# Tuning a Minibinder Against a Chlorella Lipid-Recognition Protein

The target is an MD-2-related lipid-recognition domain-containing protein from Chlorella, possibly a single domain of it.

Target sequence: MTAANNKVVATLLLAALLALHPATADWRTCDEGEFDVTGGDVEPYPVRAGEEVVFHVNVTSGAPITGGLLEVWVDYLGFHVYSSQGDLCEAVACPLAAGTHTLTFRQSLPKVAPPGPYLGVFQARNQGGILLFCIDINFRIAVWPA

Starting minibinder: QSYAEAFREFMKIILDNEAGISPEEFRRKLKTLMKVLREELKDNEEVDLDEFQEIVDEFEEKHEEIVKKRQ

Modelled complex:
Amino acid sequence: MTAANNKVVATLLLAALLALHPATADWRTCDEGEFDVTGGDVEPYPVRAGEEVVFHVNVTSGAPITGGLLEVWVDYLGFHVYSSQGDLCEAVACPLAAGTHTLTFRQSLPKVAPPGPYLGVFQARNQGGILLFCIDINFRIAVWPA
Amino acid sequence: QSYAEAFREFMKIILDNEAGISPEEFRRKLKTLMKVLREELKDNEEVDLDEFQEIVDEFEEKHEEIVKKRQ
């Protein structure tokens, strides 16, 4: 009975955690680019307003990156609440060889960002304007501390 | 800074970025926003959600004025 009870307890705890708190951010590709996007994640989760958030994007590339443009924007409940663009090579270590990579993007969110569901979009193009990847990451910002 | 002051600053960001949509769409999206905030902040006794609603109403008027000037 002890071994069976442990499996039942573990199953109930996992179900309770899934019902109360999503375990991870959700992701999908937003457009077809030269790279295959194979994953997306955010840390910490849930995200806290005014703190640094780290986005991880998993890609498989058939070509190196030596330069380009990174565009980032954030939507809250259909409102466009943040955008930036800049040198892709300031966000990733260039030159980036062809192959499988986890790219890391650090963003500081406004201290005034309200809690709830957000959509982060990361779009990268090379020097020639060719889309490398586009990823949507759904994440949550935690309630404001008292 | 109070939570209301933070929310007002956030509403300025929204207004700056959404000046191009219709007043009806803006109101609909803000109604959804307030529904979500009331649920997310229901246990925070330091947040006055009626004050947030007053701020939303103010920014609906500001948005309507901007749309009229572009007309």

All structures and binding effects here are computed estimates, and none has been tested by experiment.

## 1. Binder position 18

Mutating glutamate 18 to leucine makes predicted binding much weaker, so the starting sequence remains the working design. Glu18, in a binder loop, rests against the target's Phe79 and hydrogen-bonds to the backbone of its His80. Leucine keeps the Phe79 contact, but its side chain cannot hydrogen-bond. The bond disappears, along with nearby contacts from the binder's Ile13, Phe26 and Lys29, suggesting that a polar residue anchors this region.

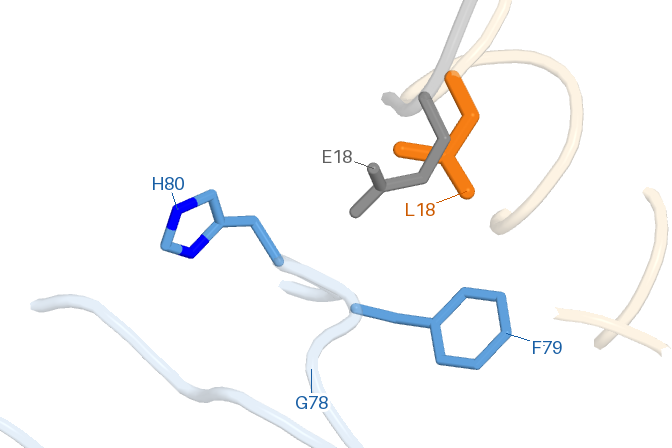
Glutamate 18 to leucine beside Gly78, Phe79 and His80, with the old side chain gray, the new one orange and target residues blue. Each close-up shows one of several predicted models, with close polar atoms joined by dashes; only those that persist from model to model count as bonds in the text.

## 2. Binder position 33

Leucine 33 to tyrosine is predicted to be severely damaging. From helix 2, Leu33 nestles against the target's Tyr76, Leu77 and Phe79. The variant cannot be placed reliably on the target, perhaps because a rigid ring and hydroxyl overfill this hydrophobic site.

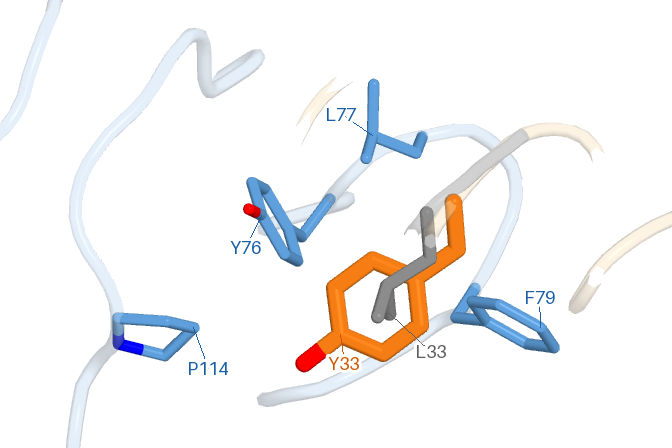
Leucine 33 to tyrosine near the target's Tyr76, Leu77, Phe79 and Pro114.

## 3. Binder position 14

With isoleucine 14 to phenylalanine, computed binding goes down sharply. Ile14, in helix 1, lies against the target's Phe79, whereas the variant yields no dependable complex. Both side chains are hydrophobic, so size or shape is the likelier problem.

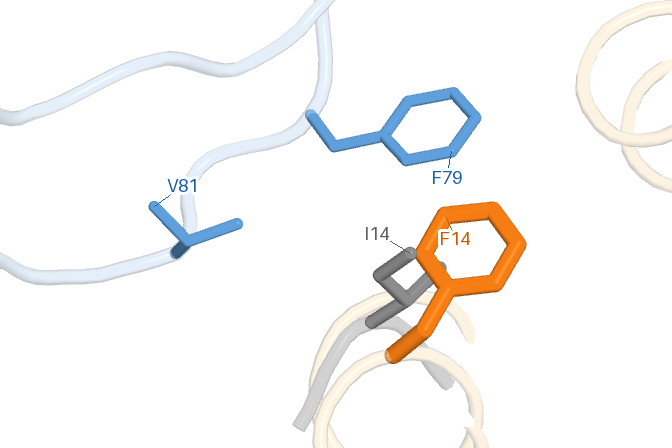
Isoleucine 14 to phenylalanine beside the target's Phe79 and Val81.

## 4. Binder positions 18 and 33

Glutamate 18 to aspartate with leucine 33 to methionine ranks higher and becomes the working design. The shorter Asp18 keeps the Phe79 contact and His80 backbone bond on the target, and also presses against His80, although the binder's Asn17 loses its own bond there. Flexible Met33 meets the same target residues as leucine did. Either mutation, or both, could supply the gain.

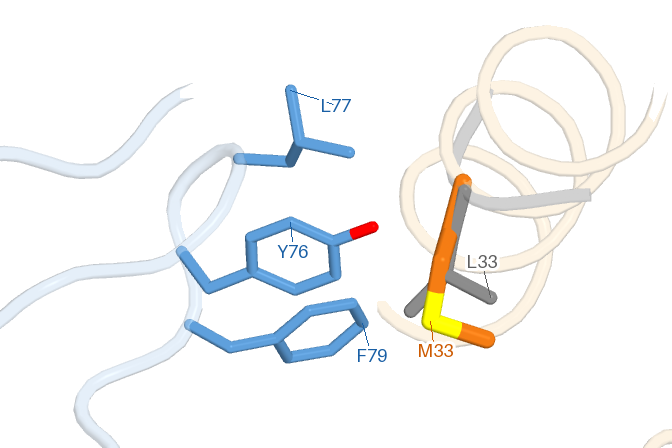
Leucine 33 to methionine among the target's Tyr76, Leu77 and Phe79.

## 5. Binder positions 29 and 40

The modelled interaction gets far weaker with lysine 29 to tyrosine and glutamate 40 to aspartate, both in helix 2. Lys29 touches the target's Gly78 and Phe79 and hydrogen-bonds to the Gly78 backbone; tyrosine keeps only the Phe79 contact. Glu40 forms a salt bridge with the target's Arg140, which aspartate, one carbon shorter, hardly reaches. Either loss could matter.

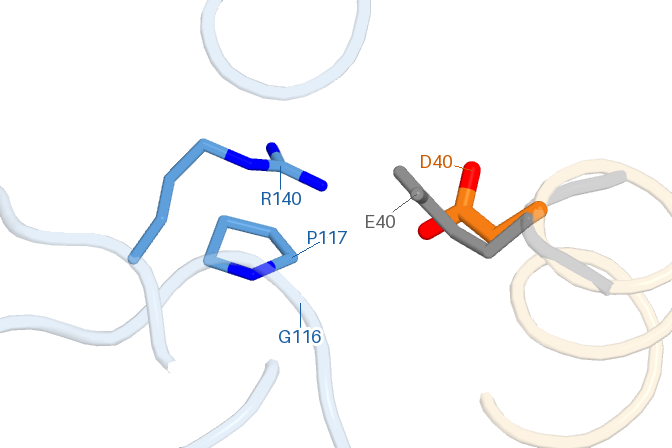
Glutamate 40 to aspartate near the target's Gly116, Pro117 and Arg140, with the old binder superimposed on the new pose.

## 6. Binder positions 14, 26, 41 and 46

This variant combines isoleucine 14 to tryptophan, phenylalanine 26 to leucine, leucine 41 to glutamine and glutamate 46 to tryptophan. It ranks far lower, and its placement is uncertain. On the target, Ile14 and Phe26 normally meet Phe79, Leu41 meets Pro115, and Glu46 meets Ala146. Tryptophan at 14 is suspect, given the phenylalanine result, but the effects cannot be separated.

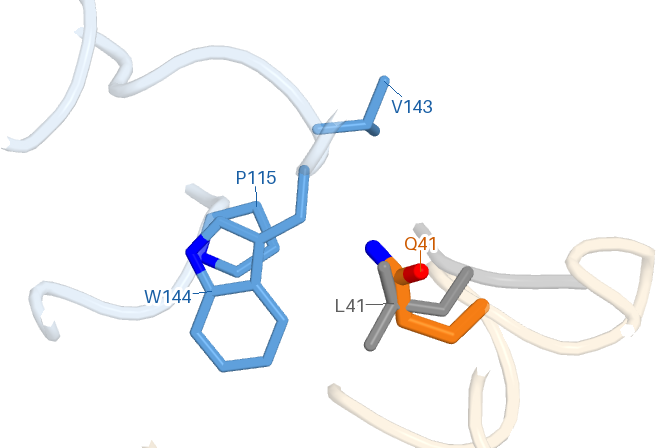
Leucine 41 to glutamine near the target's Pro115, Val143 and Trp144.

## 7. Binder positions 10 and 40

Predicted binding is much weaker for phenylalanine 10 to isoleucine with glutamate 40 to tryptophan. Ile10, in helix 1, still meets the target's Tyr76, Val81 and Pro114, though with a smaller side chain. Trp40 lies along the target's Gly116, Pro117 and Arg140 but has no charge for a salt bridge. The binder's Tyr3 and Phe7 gain contacts while Tyr3 loses a hydrogen bond, hinting that helix 1 shifts.

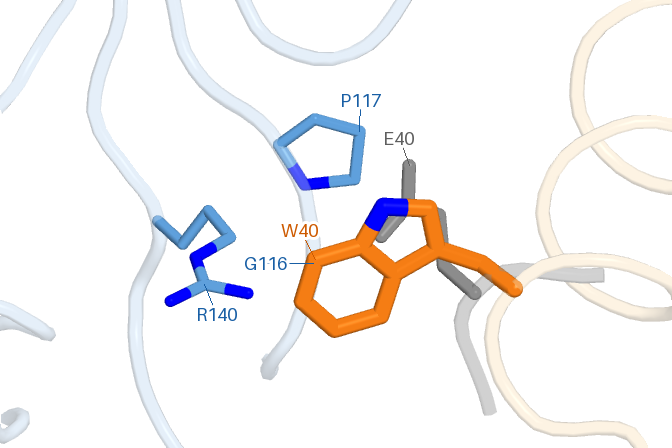
Glutamate 40 to tryptophan by the target's Gly116, Pro117 and Arg140, with the old binder superimposed on the new pose.

## 8. Binder position 45

Glutamate 45 to proline is predicted to be tolerated, with no clear gain, and is not carried forward. Neither residue touches the target consistently, and this loop apparently accommodates proline's constrained backbone.

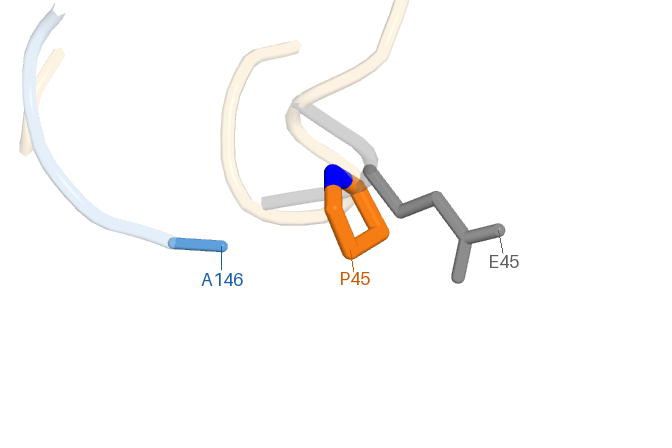
Glutamate 45 to proline, shown with the target's Ala146.

## 9. Binder position 30

Computed binding goes down steeply with leucine 30 to histidine. Both residues reach from helix 2 to the target's Phe79, but the binder's Asp18 now loses its hold on Phe79 and His80, even as Asn17 regains its backbone bond. A polar ring probably fits this hydrophobic cluster poorly and disturbs the adjoining loop.

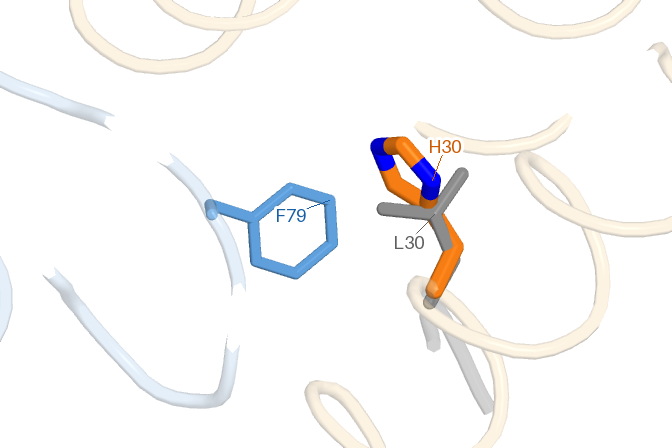
Leucine 30 to histidine against the target's Phe79.

## 10. Binder position 30

Leucine 30 to methionine ranks lower, though less drastically than histidine. The contact with the target's Phe79 persists, and the binder's Asn44 replaces Glu46 against the target's Ala146. These contacts do not explain the decline; leucine's branched shape may simply fit better.

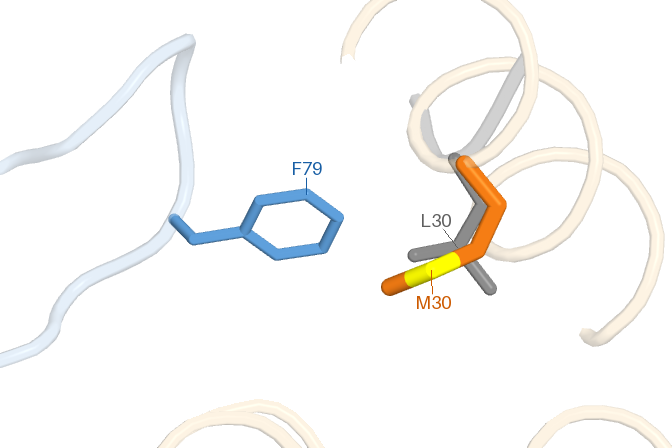
Leucine 30 to methionine against the target's Phe79.

## 11. Binder positions 3, 9, 10 and 26

Together, tyrosine 3 to methionine, glutamate 9 to phenylalanine, phenylalanine 10 to tyrosine and phenylalanine 26 to methionine are predicted to be highly damaging. Met3 stays on the target's Trp144 but loses the bond to its Pro145 backbone. Phe9 and Met26 preserve contacts with the target's Val112 and Phe79, respectively. Tyr10 even adds contacts, including a hydrogen bond to the target's Tyr118. Extra contacts evidently need not improve a design, and no single cause stands out.

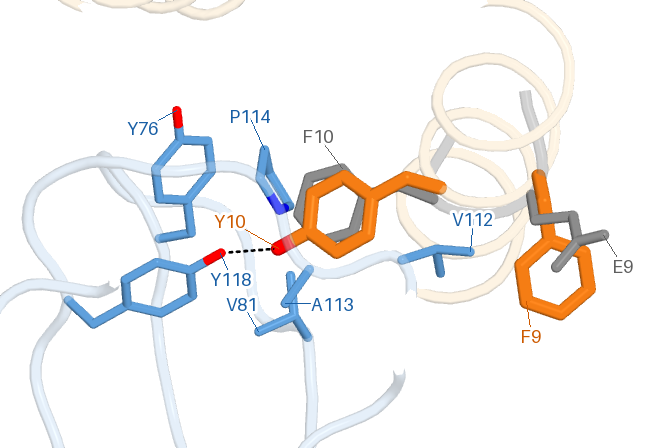
Phenylalanine 10 to tyrosine and glutamate 9 to phenylalanine near the target's Tyr76, Val81, Val112, Pro114 and Tyr118.

## 12. Binder positions 10 and 29

With phenylalanine 10 to asparagine and lysine 29 to tyrosine, the modelled interaction gets much weaker. No trustworthy arrangement emerges. Small, polar asparagine seems a poor substitute for the ring between the target's Tyr76, Val81 and Pro114, but Tyr29 also appeared in an earlier low-ranking variant and may share responsibility.

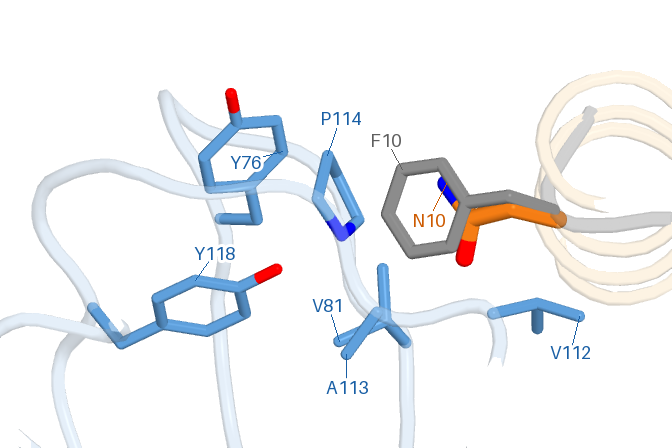
Phenylalanine 10 to asparagine near the target's Tyr76, Val81 and Pro114, with the variant superimposed on the earlier pose.

## 13. Binder positions 26 and 37

Phenylalanine 26 to glutamine with leucine 37 to methionine gives weaker predicted binding. In helix 2, Gln26 gives up the contact with the target's Phe79, while residue 37 moves from the target's Pro115 to Pro114. New contacts from the binder's Phe7 and Phe10 apparently do not compensate.

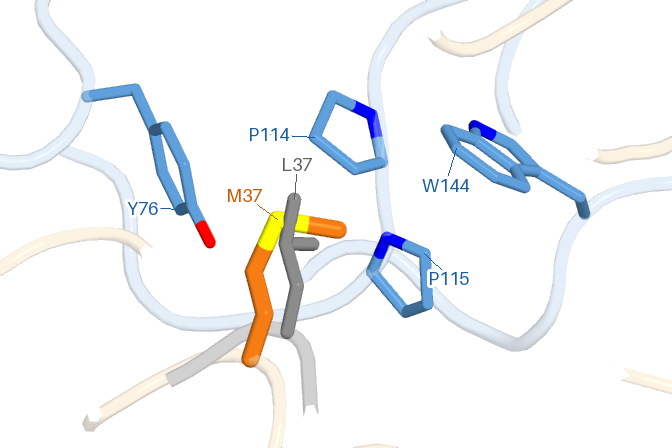
Leucine 37 to methionine near the target's Tyr76, Pro114, Pro115 and Trp144.

## 14. Binder position 18

Aspartate 18 to asparagine is predicted to be advantageous, and this variant becomes the working design. Asn18 retains the contacts with the target's Phe79 and His80, including the backbone bond, so the contacts do not explain the gain. A neutral amide may be easier to bury than a charged carboxylate while still hydrogen-bonding, which leucine cannot do.

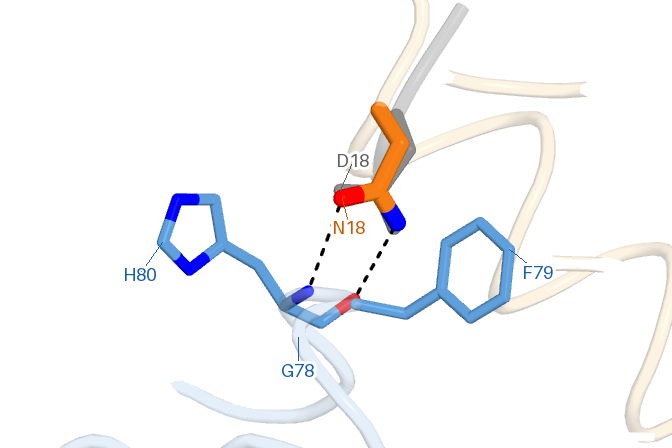
Aspartate 18 to asparagine beside the target's Gly78, Phe79 and His80.

## 15. Binder positions 37 and 40

Computed binding goes down with leucine 37 to lysine and glutamate 40 to arginine. Lys37 trades hydrophobic contact with the target's Pro115 for a hydrogen bond to its Tyr76. Arg40 only grazes the target and loses the salt bridge to Arg140, whose like charge may repel it. The binder's Leu41 also leaves the target's Pro115 and Trp144.

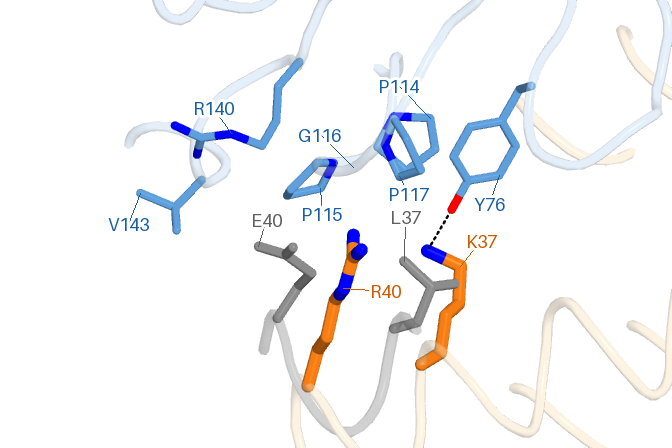
Glutamate 40 to arginine and leucine 37 to lysine near the target's Tyr76, Pro115, Gly116 and Arg140.

## 16. Binder positions 6 and 14

Alanine 6 to glycine with isoleucine 14 to leucine ranks about level, so the working design stands. Lacking a side chain, Gly6 nearly loses touch with the target's Val112, while Leu14 stays against its Phe79. Position 14 seems to accept an aliphatic residue of similar size more readily than an aromatic one.

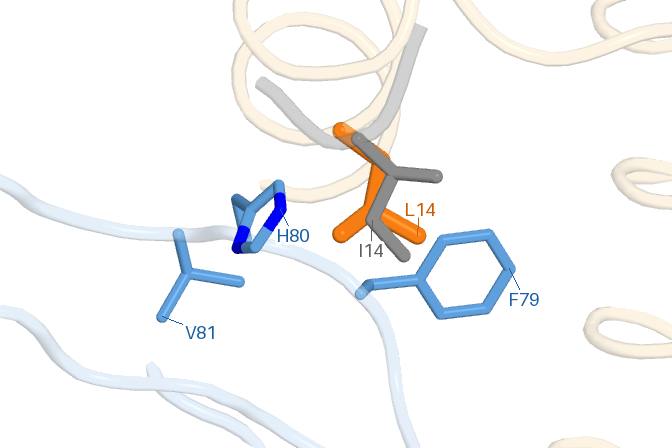
Isoleucine 14 to leucine near the target's Phe79, His80 and Val81.

## 17. Binder positions 3, 6, 44 and 54

The modelled interaction gets stronger with tyrosine 3 to proline, alanine 6 to lysine, asparagine 44 to histidine and glutamate 54 to arginine, and all are carried forward. Pro3, at the start of helix 1, keeps contact with the target's Trp144 but loses the Pro145 backbone bond. The long Lys6 extends from the target's Val112 to Trp144. His44, in a loop where asparagine scarcely met the target, settles against its Val143, as does the binder's Leu41. Arg54, in helix 3, makes no lasting target contact. Improved packing here is plausible, but no mutation can be credited alone.

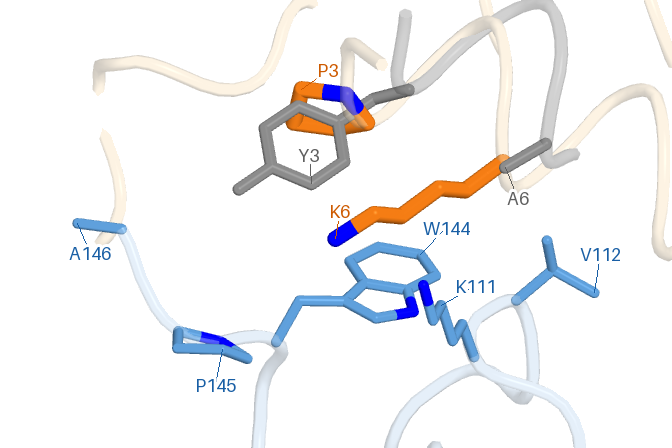
Alanine 6 to lysine and tyrosine 3 to proline near the target's Val112, Trp144 and Pro145.

## What the predictions favor

The best design is variant 17, which also inherits Met33 and Asn18. Its predicted binding is far stronger than the starting design's, and its interface is modelled with confidence.

Final sequence: QSPAEKFREFMKIILDNNAGISPEEFRRKLKTMMKVLREELKDHEEVDLDEFQRIVDEFEEKHEEIVKKRQ

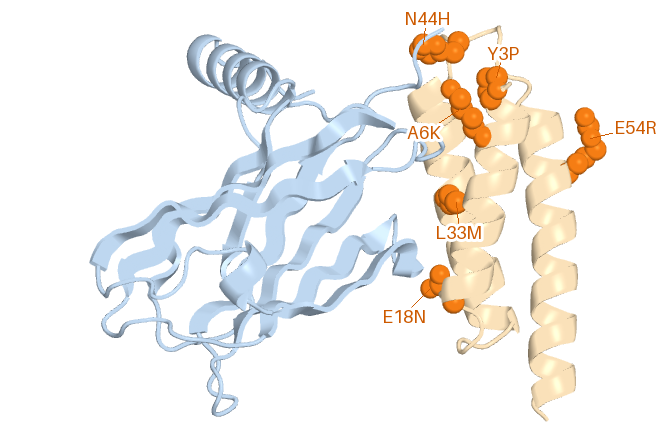
The final complex, with the target pale blue, the binder pale orange and side chains that differ from the start as orange spheres.

The predictions favor a closely fitted hydrophobic surface around the target's Tyr76, Leu77, Phe79 and Val81. The binder supplies isoleucine or leucine at 14, leucine at 30, and methionine or leucine at 33. Phenylalanines at 10 and 26 also appear worth keeping, although they were only replaced alongside other mutations.

Polar residues border this surface. Position 18 favors a side chain able to hydrogen-bond at the target's His80 backbone, with asparagine the best tried. The binder's Lys29 bonds to the target's Gly78 backbone, and its Glu40 has the length and charge to pair with Arg140. Every variant replacing either ranks lower, though always with other mutations present.

Further along, the binder's Leu37 and Leu41 cover the target's Pro115, while Pro3, Lys6, His44 and Phe52 gather around its Val143 and Trp144. The predictions argue against aromatic rings at binder positions 14 and 33, histidine or methionine at 30, leucine at 18, and giving up the salt bridge at 40.